Student: The target is large ribosomal subunit protein uL18: MITKLDKNASRKKRHARVRSKIAGTAQRPRLNVFRSNKYIYAQLIDDMNGVTLASASSMEKDFSVESTGNVEAATKVGETIAKRATENGLKSVVFDRGGYLYHGRVKALAEAARENGLQF

The starting design is a minibinder of 68 residues: SELLLAAARRLGRRVLRVLRRRGQRPDERILRRFYNGVIVDADGEASAEDLRDFIDFARFLLRTAERQ

Predicted complex (target, then binder):
Amino acid sequence: MITKLDKNASRKKRHARVRSKIAGTAQRPRLNVFRSNKYIYAQLIDDMNGVTLASASSMEKDFSVESTGNVEAATKVGETIAKRATENGLKSVVFDRGGYLYHGRVKALAEAARENGLQF
Amino acid sequence: SELLLAAARRLGRRVLRVLRRRGQRPDERILRRFYNGVIVDADGEASAEDLRDFIDFARFLLRTAERQ
């Protein structure tokens, strides 16, 4: 059957919009990242059930870093979220940069998470 | 400014209520700590930078909660 590609423009636009959105599941949650000048925060989200399965933040009391918003803090957050994921039986995630570029603190978090058992 | 503080307070209270209503305990705990430090404990003396950080974080959590 010949597909009417010209009349499928609406479908192609809708598919492109869906592909630009990242969604997590209970089996492969979304690793979502937030950073500010002072703090780094990561969460594992099951978008299908609308629940945060685990989180980690440089705001946590026992973080043992000189600064809560630098590359060292981001590395520690990445390590912590990976450990908490493992404790919850999670391994595979979908990484969500949150609109940040993949370098600096965001890269450090992701690399540390990967080194500590998360697959993405 | 006083407008930025008022906006941060309103948004913070709104998002805390949404997170509580939806049972998002880990997110609610973190936002409440941030809110208490910047809004309550600072007693109106938080810098504009701190207030903008808070607003950005609250908006981030709200967007996450509203994807449900």
């Amino acid at each position: 059957m010949i597909t009417k590609l010209d009349k499928n423009a609406s479908r192609k636009k809708r598919h492109a919009r869906v592909r630009s959105k990242i969604a997590g599941t209970a089996q492969r949650p979304r690793l979502n990242v937030f950073r500010s000048n002072k703090y780094i925060y990561a969460q594992l989200i099951d978008d299908m059930n609308g629940v945060t399965l685990a989180s980690a933040s440089s705001m946590e009391k026992d973080f043992s870093v000189e600064s809560t918003g630098n590359v060292e803090a981001a590395t520690k957050v990445g390590e912590t979220i990976a450990k908490r994921a493992t404790e919850n039986g999670l391994k595979s995630v979908v990484f969500d940069r949150g609109g940040y570029l993949y370098h600096g603190r965001v890269k450090a978090l992701a690399e540390a998470a990967r080194e500590n058992g998360l697959q993405f | 400014s006083e407008l930025l503080l008022a906006a941060a307070r309103r948004l913070g209270r709104r998002v805390l209520r949404v997170l509580r209503r939806r049972g998002q305990r880990p997110d609610e705990r973190i936002l409440r700590r941030f809110y208490n430090g910047v809004i309550v404990d600072a007693d109106g003396e938080a810098s504009a930078e701190d207030l903008r950080d808070f607003i950005d974080f609250a908006r981030f959590l709200l967007r996450t909660a509203e994807r449900q």

How does it sit on the target?

Tutor: Its three helices find no well-defined position there. Every structure and binding effect we discuss is computed, not measured.

Student: The first candidate puts alanine in place of the binder's Ile30 and tyrosine in place of its Phe34, both in helix 2 and without reliable contacts. What happens?

Tutor: Predicted affinity rises sharply, making this the best design so far. The binder now docks, with Ala30 against target Tyr41 and Tyr34 against target Tyr39 and Met59. A smaller side chain may let the helix approach the target's strands, but either mutation could be responsible.

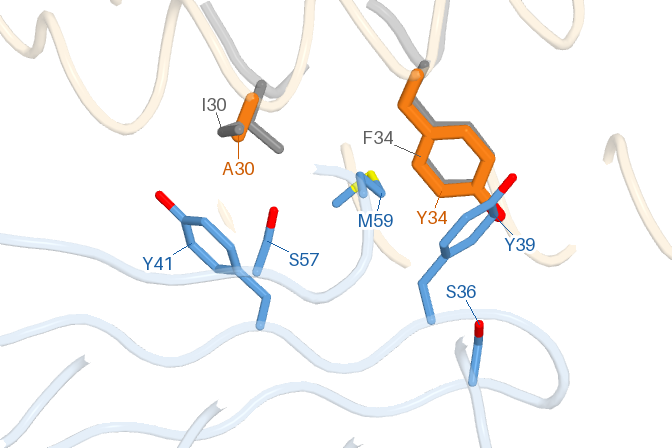
Alanine in place of Ile30 and tyrosine in place of Phe34, with old side chains gray, new ones orange, and target residues including Tyr39, Tyr41 and Met59 blue. Each close-up shows one of several predicted models, with close polar atoms joined by dashes; the discussion ignores those that don't recur across predictions.

Student: In helix 3, Phe57 touches the target's Phe34, Tyr41 and Met59. Arg67 forms a salt bridge with target Asp47, hydrogen-bonds to the backbone of target Ile22 and lies against target Arg30. What about methionine in place of Phe57 and proline in place of Arg67?

Tutor: That scores below the best design so far. Met57 keeps the same partners, while Pro67 holds none. The lost polar contacts or proline's strain on the helix could be the cost, though methionine may contribute.

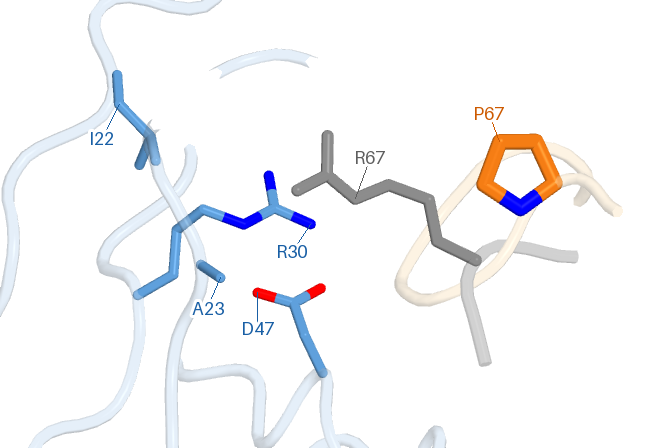
Proline in place of Arg67, near target Ile22, Arg30 and Asp47.

Student: Asp27, in helix 2, hydrogen-bonds to target Tyr41, Gln43 and Thr52. How does histidine fare in its place?

Tutor: Predicted affinity falls. His27 keeps the bonds to Tyr41 and Thr52 but misses Gln43, and the binder's Gln24 and Pro26 lose hold of Thr52. A compact carboxylate probably fits this polar cluster better than a ring.

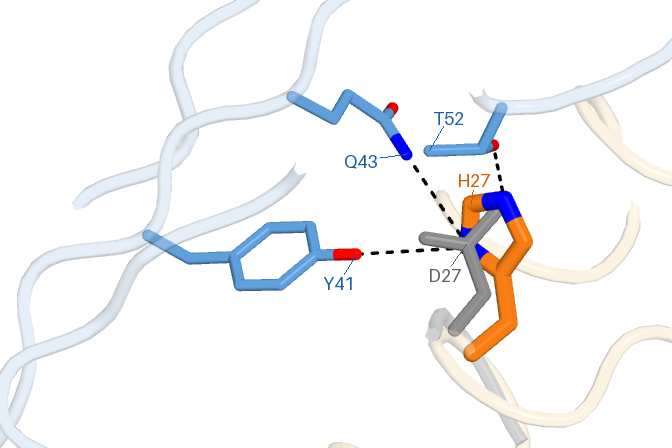
Histidine in place of Asp27, with target Tyr41, Gln43 and Thr52.

Student: Ala30 rests on target Tyr41, and Asp53 in helix 3 hydrogen-bonds to target Ser36. Suppose we have leucine in place of Ala30 and serine in place of Asp53?

Tutor: The pair is predicted to impair binding severely, and the binder has no settled position. Leucine may crowd Tyr41, or serine may be too short for aspartate's role; the effects cannot be separated.

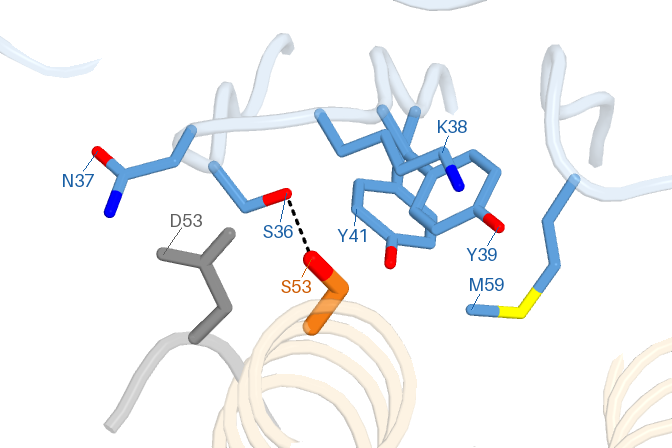
Serine in place of Asp53, near target Ser36, Asn37 and Lys38.

Student: And glutamate in place of Ala7, a helix 1 residue with no lasting target contact?

Tutor: Predicted affinity is essentially unchanged, and the mutation is not kept. Glu7 also stays clear of the target, which probably explains why its charge matters little.

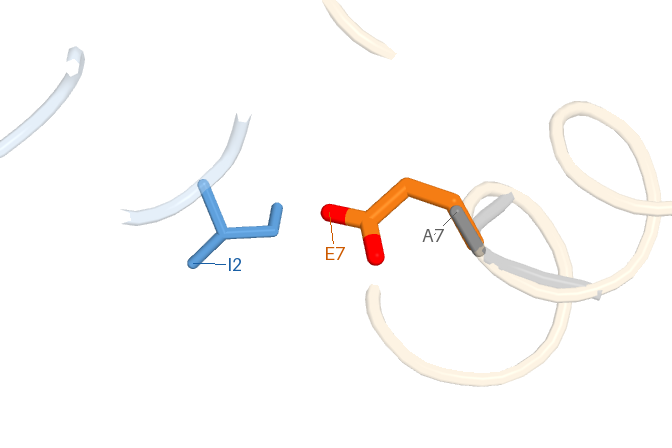
Glutamate in place of Ala7, with target Ile2 and the old binder overlaid on the new pose.

Student: Asp50, in helix 3, makes a salt bridge with target Lys38. What of glycine in place of Asp50, plus histidine in place of Phe57 on the target's Phe34, Tyr41 and Met59 patch?

Tutor: This candidate scores far below the best design so far and cannot be placed reliably. Glycine removes a charge partner and tends to loosen helices, while histidine brings polarity to a hydrophobic surface. Either could hurt.

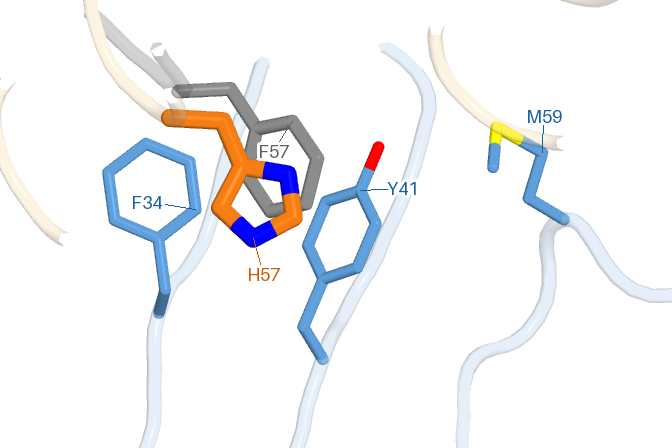
Histidine in place of Phe57, with target Phe34, Tyr41 and Met59.

Student: Take arginine in place of Phe57 on that patch, with methionine in place of Arg67, the partner of target Asp47. What follows?

Tutor: A steep fall in predicted affinity, with no clear docking. Burying a charge among hydrophobic side chains is a plausible cause, although the salt bridge is given up too.

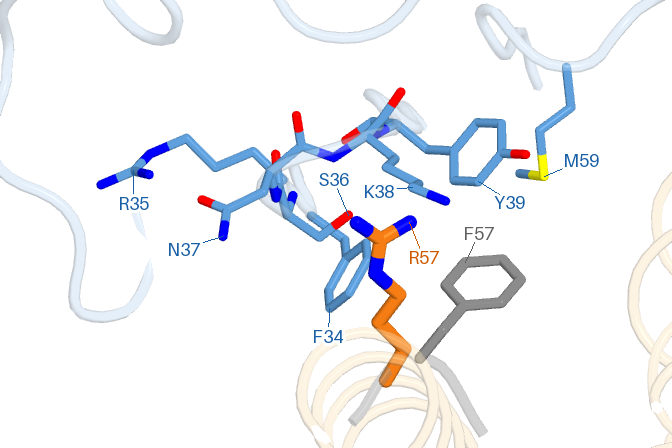
Arginine in place of Phe57, overlaid on the earlier pose near target Phe34, Tyr39 and Met59.

Student: The binder's loop residue Gln24 hydrogen-bonds to target Gly50 and Thr52 and touches Val51. Phe60, in helix 3, lies across target Asn32, Val33, Phe34, Tyr41 and Gln43. How about methionine in place of Gln24 and valine in place of Phe60?

Tutor: Together they are predicted to impair binding greatly, leaving the binder's position uncertain. Methionine lacks glutamine's hydrogen-bonding amide, and valine covers much less surface than phenylalanine, so both may contribute.

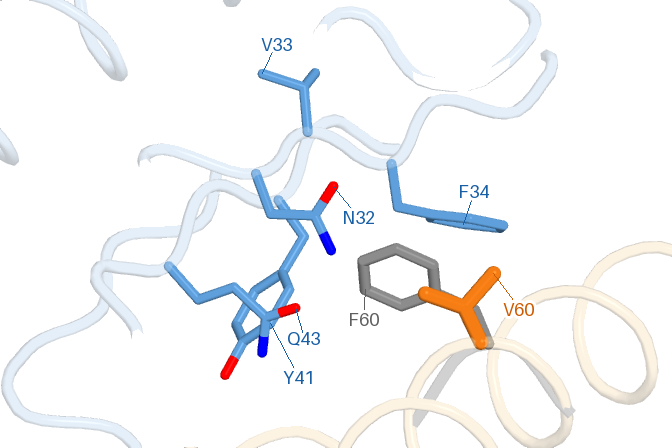
Valine in place of Phe60, overlaid on the earlier pose by target Asn32, Phe34, Tyr41 and Gln43.

Student: Early in helix 3, Ala48 has no stable contact and Glu49 hydrogen-bonds to target Asn37. What do glutamate in place of Ala48 and alanine in place of Glu49 do?

Tutor: Predicted affinity rises, and both are carried forward. Neither new residue holds the target, but hydrogen bonds appear from binder Tyr34 to target Ser36, from the binder's Gly37 backbone to target Lys38, and from binder Asp53 to the target's Asn37 backbone. Asp50 loses its salt bridge. The binder may settle better against this target loop overall.

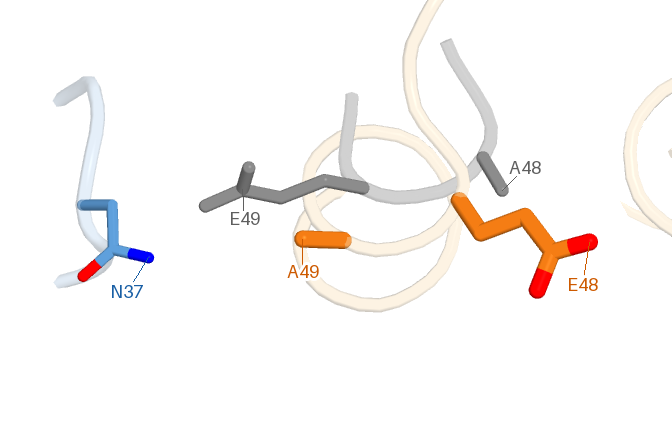
Glutamate in place of Ala48 and alanine in place of Glu49, with target Asn37.

Student: Arg33, in helix 2, leans on target Met59 and Glu60. What if isoleucine takes its place?

Tutor: It scores far below the best design so far, with no dependable binding arrangement. A long, positive side chain probably suits the surface near acidic Glu60 better than a short, branched hydrophobic one.

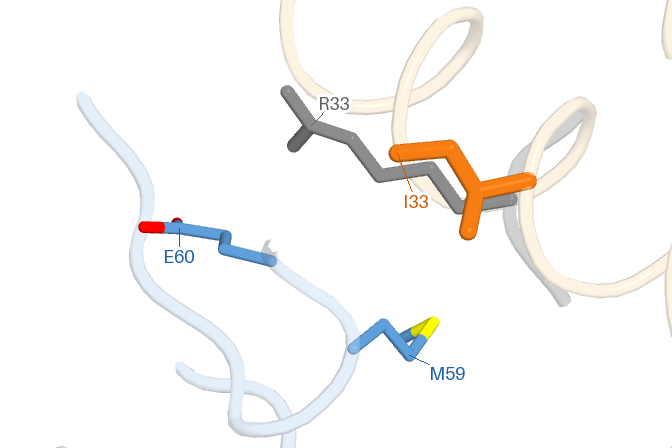
Isoleucine in place of Arg33, overlaid on the earlier pose beside target Met59 and Glu60.

Student: Asp27 bonds to the target's polar cluster, and Ala30 touches target Tyr41. How do phenylalanine in place of Asp27 and tyrosine in place of Ala30 compare?

Tutor: Predicted affinity falls a long way. Tyr30 adds hydrogen bonds to target Ser55, Glu60 and the Ala56 backbone, but Phe27 merely rests against target Gln43. The additions apparently cannot offset the loss of aspartate's hydrogen bonds, or the extra bulk is itself costly.

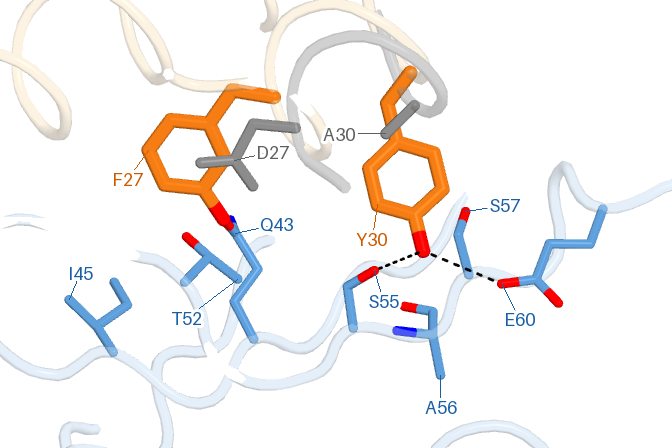
Phenylalanine in place of Asp27 and tyrosine in place of Ala30, near target Gln43, Thr52, Ser55 and Glu60.

Student: Gln24 holds the backbone of target Gly50 and Thr52, and Phe60 covers the strands around target Phe34 and Tyr41. What about arginine in place of Gln24 and proline in place of Phe60?

Tutor: That is predicted to impair binding heavily, and no definite complex emerges. Proline removes the aromatic ring and probably distorts helix 3, though arginine's share is unknown.

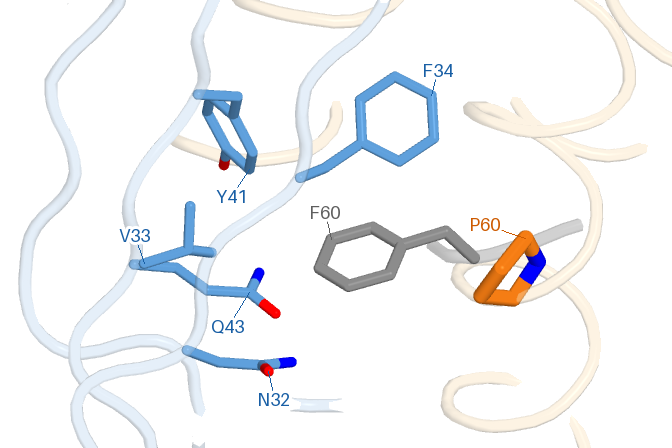
Proline in place of Phe60, overlaid on the earlier pose near target Phe34, Tyr41 and Gln43.

Student: Back beside target Met59 and Glu60, how does histidine in place of Arg33 do?

Tutor: It scores below the best design so far. His33 touches Met59 and hydrogen-bonds to its backbone but loses Glu60, and the bonds from binder Tyr34 and Gly37 to the target loop disappear. Keeping a polar group may explain why the cost is smaller than with isoleucine.

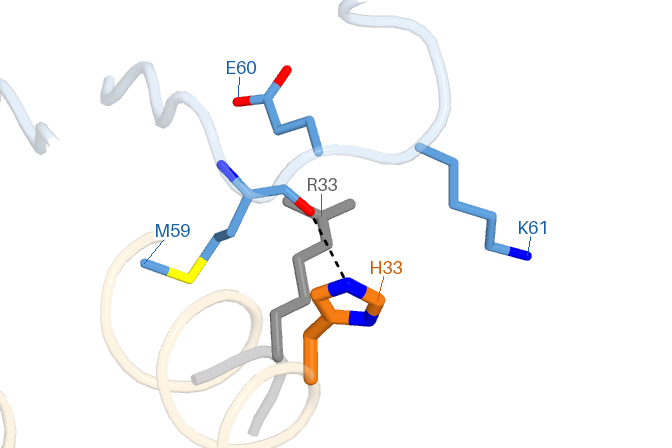
Histidine in place of Arg33, with target Met59, Glu60 and Lys61.

Student: Asp53 sits against target Ser36 and bonds to the backbone of target Asn37. And with proline in its place?

Tutor: Predicted affinity falls sharply, and the binder loses its defined seat. Proline cannot supply that side-chain hydrogen bond and likely disrupts helix 3 as well.

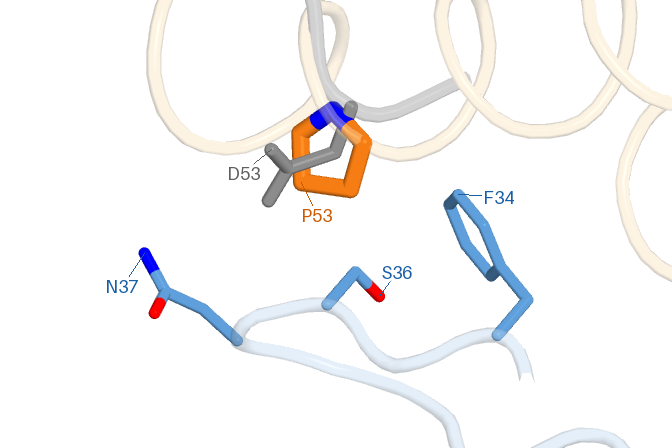
Proline in place of Asp53, overlaid on the earlier pose by target Phe34, Ser36 and Asn37.

Student: Ala30 and Phe57 both touch target Tyr41, with Phe57 also on target Phe34 and Met59. What comes of phenylalanine in place of Ala30 and tryptophan in place of Phe57?

Tutor: The candidate scores far below the best design so far. Phe30 reaches target Tyr41, Ser57 and Met59, and Trp57 spreads over the loop around target Ser36. But the binder shifts, and its Tyr34, Gly37 and Asp53 lose contacts with that loop. The larger rings may push it out of its better fit.

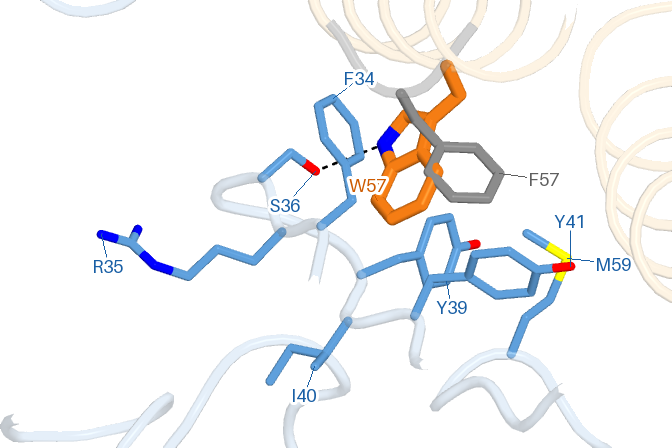
Tryptophan in place of Phe57, among target Phe34, Ser36, Tyr39, Tyr41 and Met59.

Student: What about serine in place of Phe57 alone, on the same hydrophobic patch?

Tutor: It is predicted to impair binding severely, with no trustworthy placement. Small, polar serine probably leaves the patch uncovered.

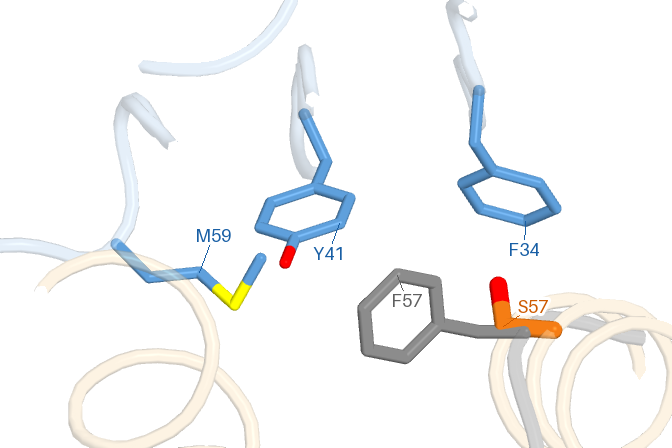
Serine in place of Phe57, overlaid on the earlier pose with target Phe34, Tyr41 and Met59.

Student: And isoleucine in place of Phe57, again facing target Phe34, Tyr41 and Met59?

Tutor: Predicted affinity rises, and this becomes the best design so far. Ile57 touches target Phe34, Ser36 and Met59. The binder shifts, and Asp53 gains hydrogen bonds to target Ser36 and the Lys38 backbone, while binder Arg33, Tyr34 and Gly37 give up some contacts. Isoleucine seems to keep the patch covered while letting helix 3 sit closer to the loop.

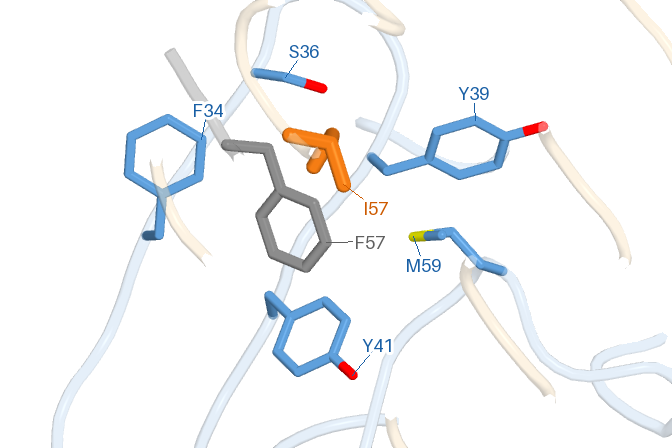
Isoleucine in place of Phe57, near target Phe34, Ser36 and Met59.

Student: One helical turn along, Leu61 rests on target Tyr41. What does proline in its place do?

Tutor: Predicted affinity falls steeply, and the docking becomes uncertain. Proline likely kinks the helix beside Phe60, besides removing leucine's hydrophobic contact.

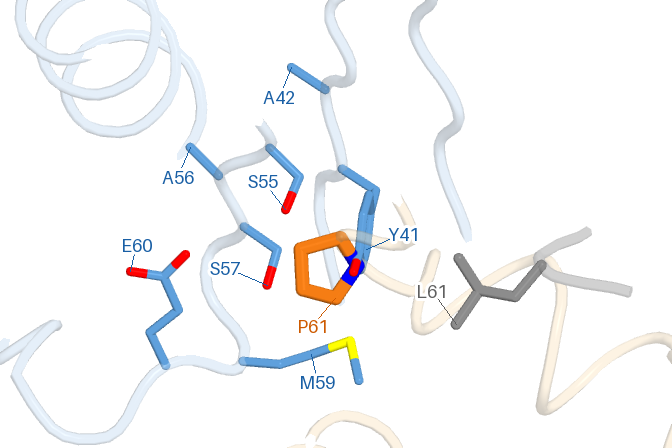
Proline in place of Leu61, overlaid on the earlier pose near target Tyr41, Ser55 and Met59.

Student: Glu48 has no persistent target contact. How does alanine in place of Glu48 fare?

Tutor: It scores above the best design so far and is kept. Ala48 makes no contact either. Far away, binder Arg63 now touches target Lys12 and binder Gln68 touches target Ile45, but the contacts do not clearly explain the gain. The result suggests that alanine in place of Glu49 was the useful half of the earlier pair, though position 57 has changed since then.

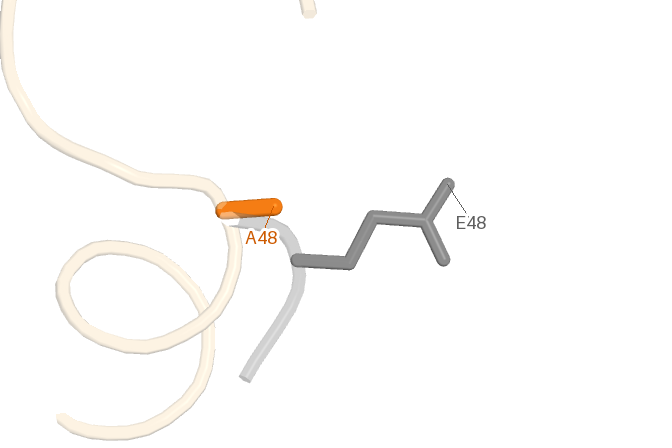
Alanine in place of Glu48, with no target residue near enough to be drawn.

Student: Which design is best overall?

Tutor: That last candidate, with predicted affinity far above the start and a well-defined modelled interface. It carries Ala30, Tyr34, Ala49 and Ile57: SELLLAAARRLGRRVLRVLRRRGQRPDERALRRYYNGVIVDADGEASAADLRDFIDIARFLLRTAERQ

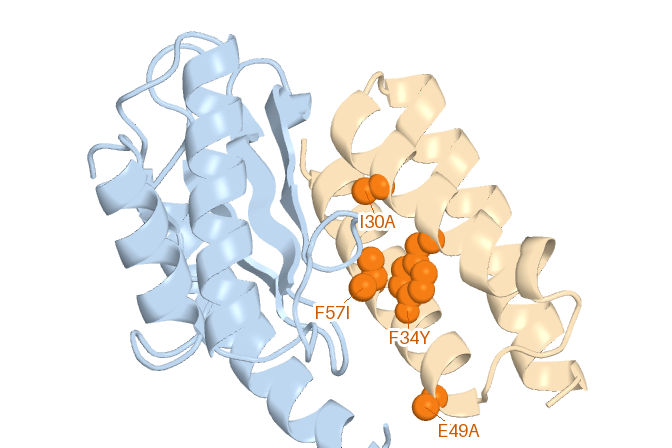
The whole final complex, with the target pale blue, the binder pale orange and side chains that differ from the start as orange spheres.

Student: So what does this target want from a binder?

Tutor: The predictions favor hydrophobic cover for the target's Phe34, Tyr39, Tyr41 and Met59. The binder supplies it with a small Ala30, aromatic Tyr34 and Phe60, and medium-sized Ile57 and Leu61, although the evidence for positions 30, 34 and 60 comes only from paired mutations.

Around that core they favor polar partners: Asp27 for target Tyr41, Gln43 and Thr52, Gln24 for the target backbone at Gly50 and Thr52, and Asp53 and Asp50 for the target loop from Ser36 to Lys38. Arginine is preferred at binder position 33, though it has no steady contact in the final complex, and alanines suit 48 and 49.

They disfavor proline in helix 3, polar or charged residues at 57, and rings at 27. Every candidate that enlarges Ala30 also loses predicted affinity, even when it gains contacts, so a close fit appears to matter more here than added bulk.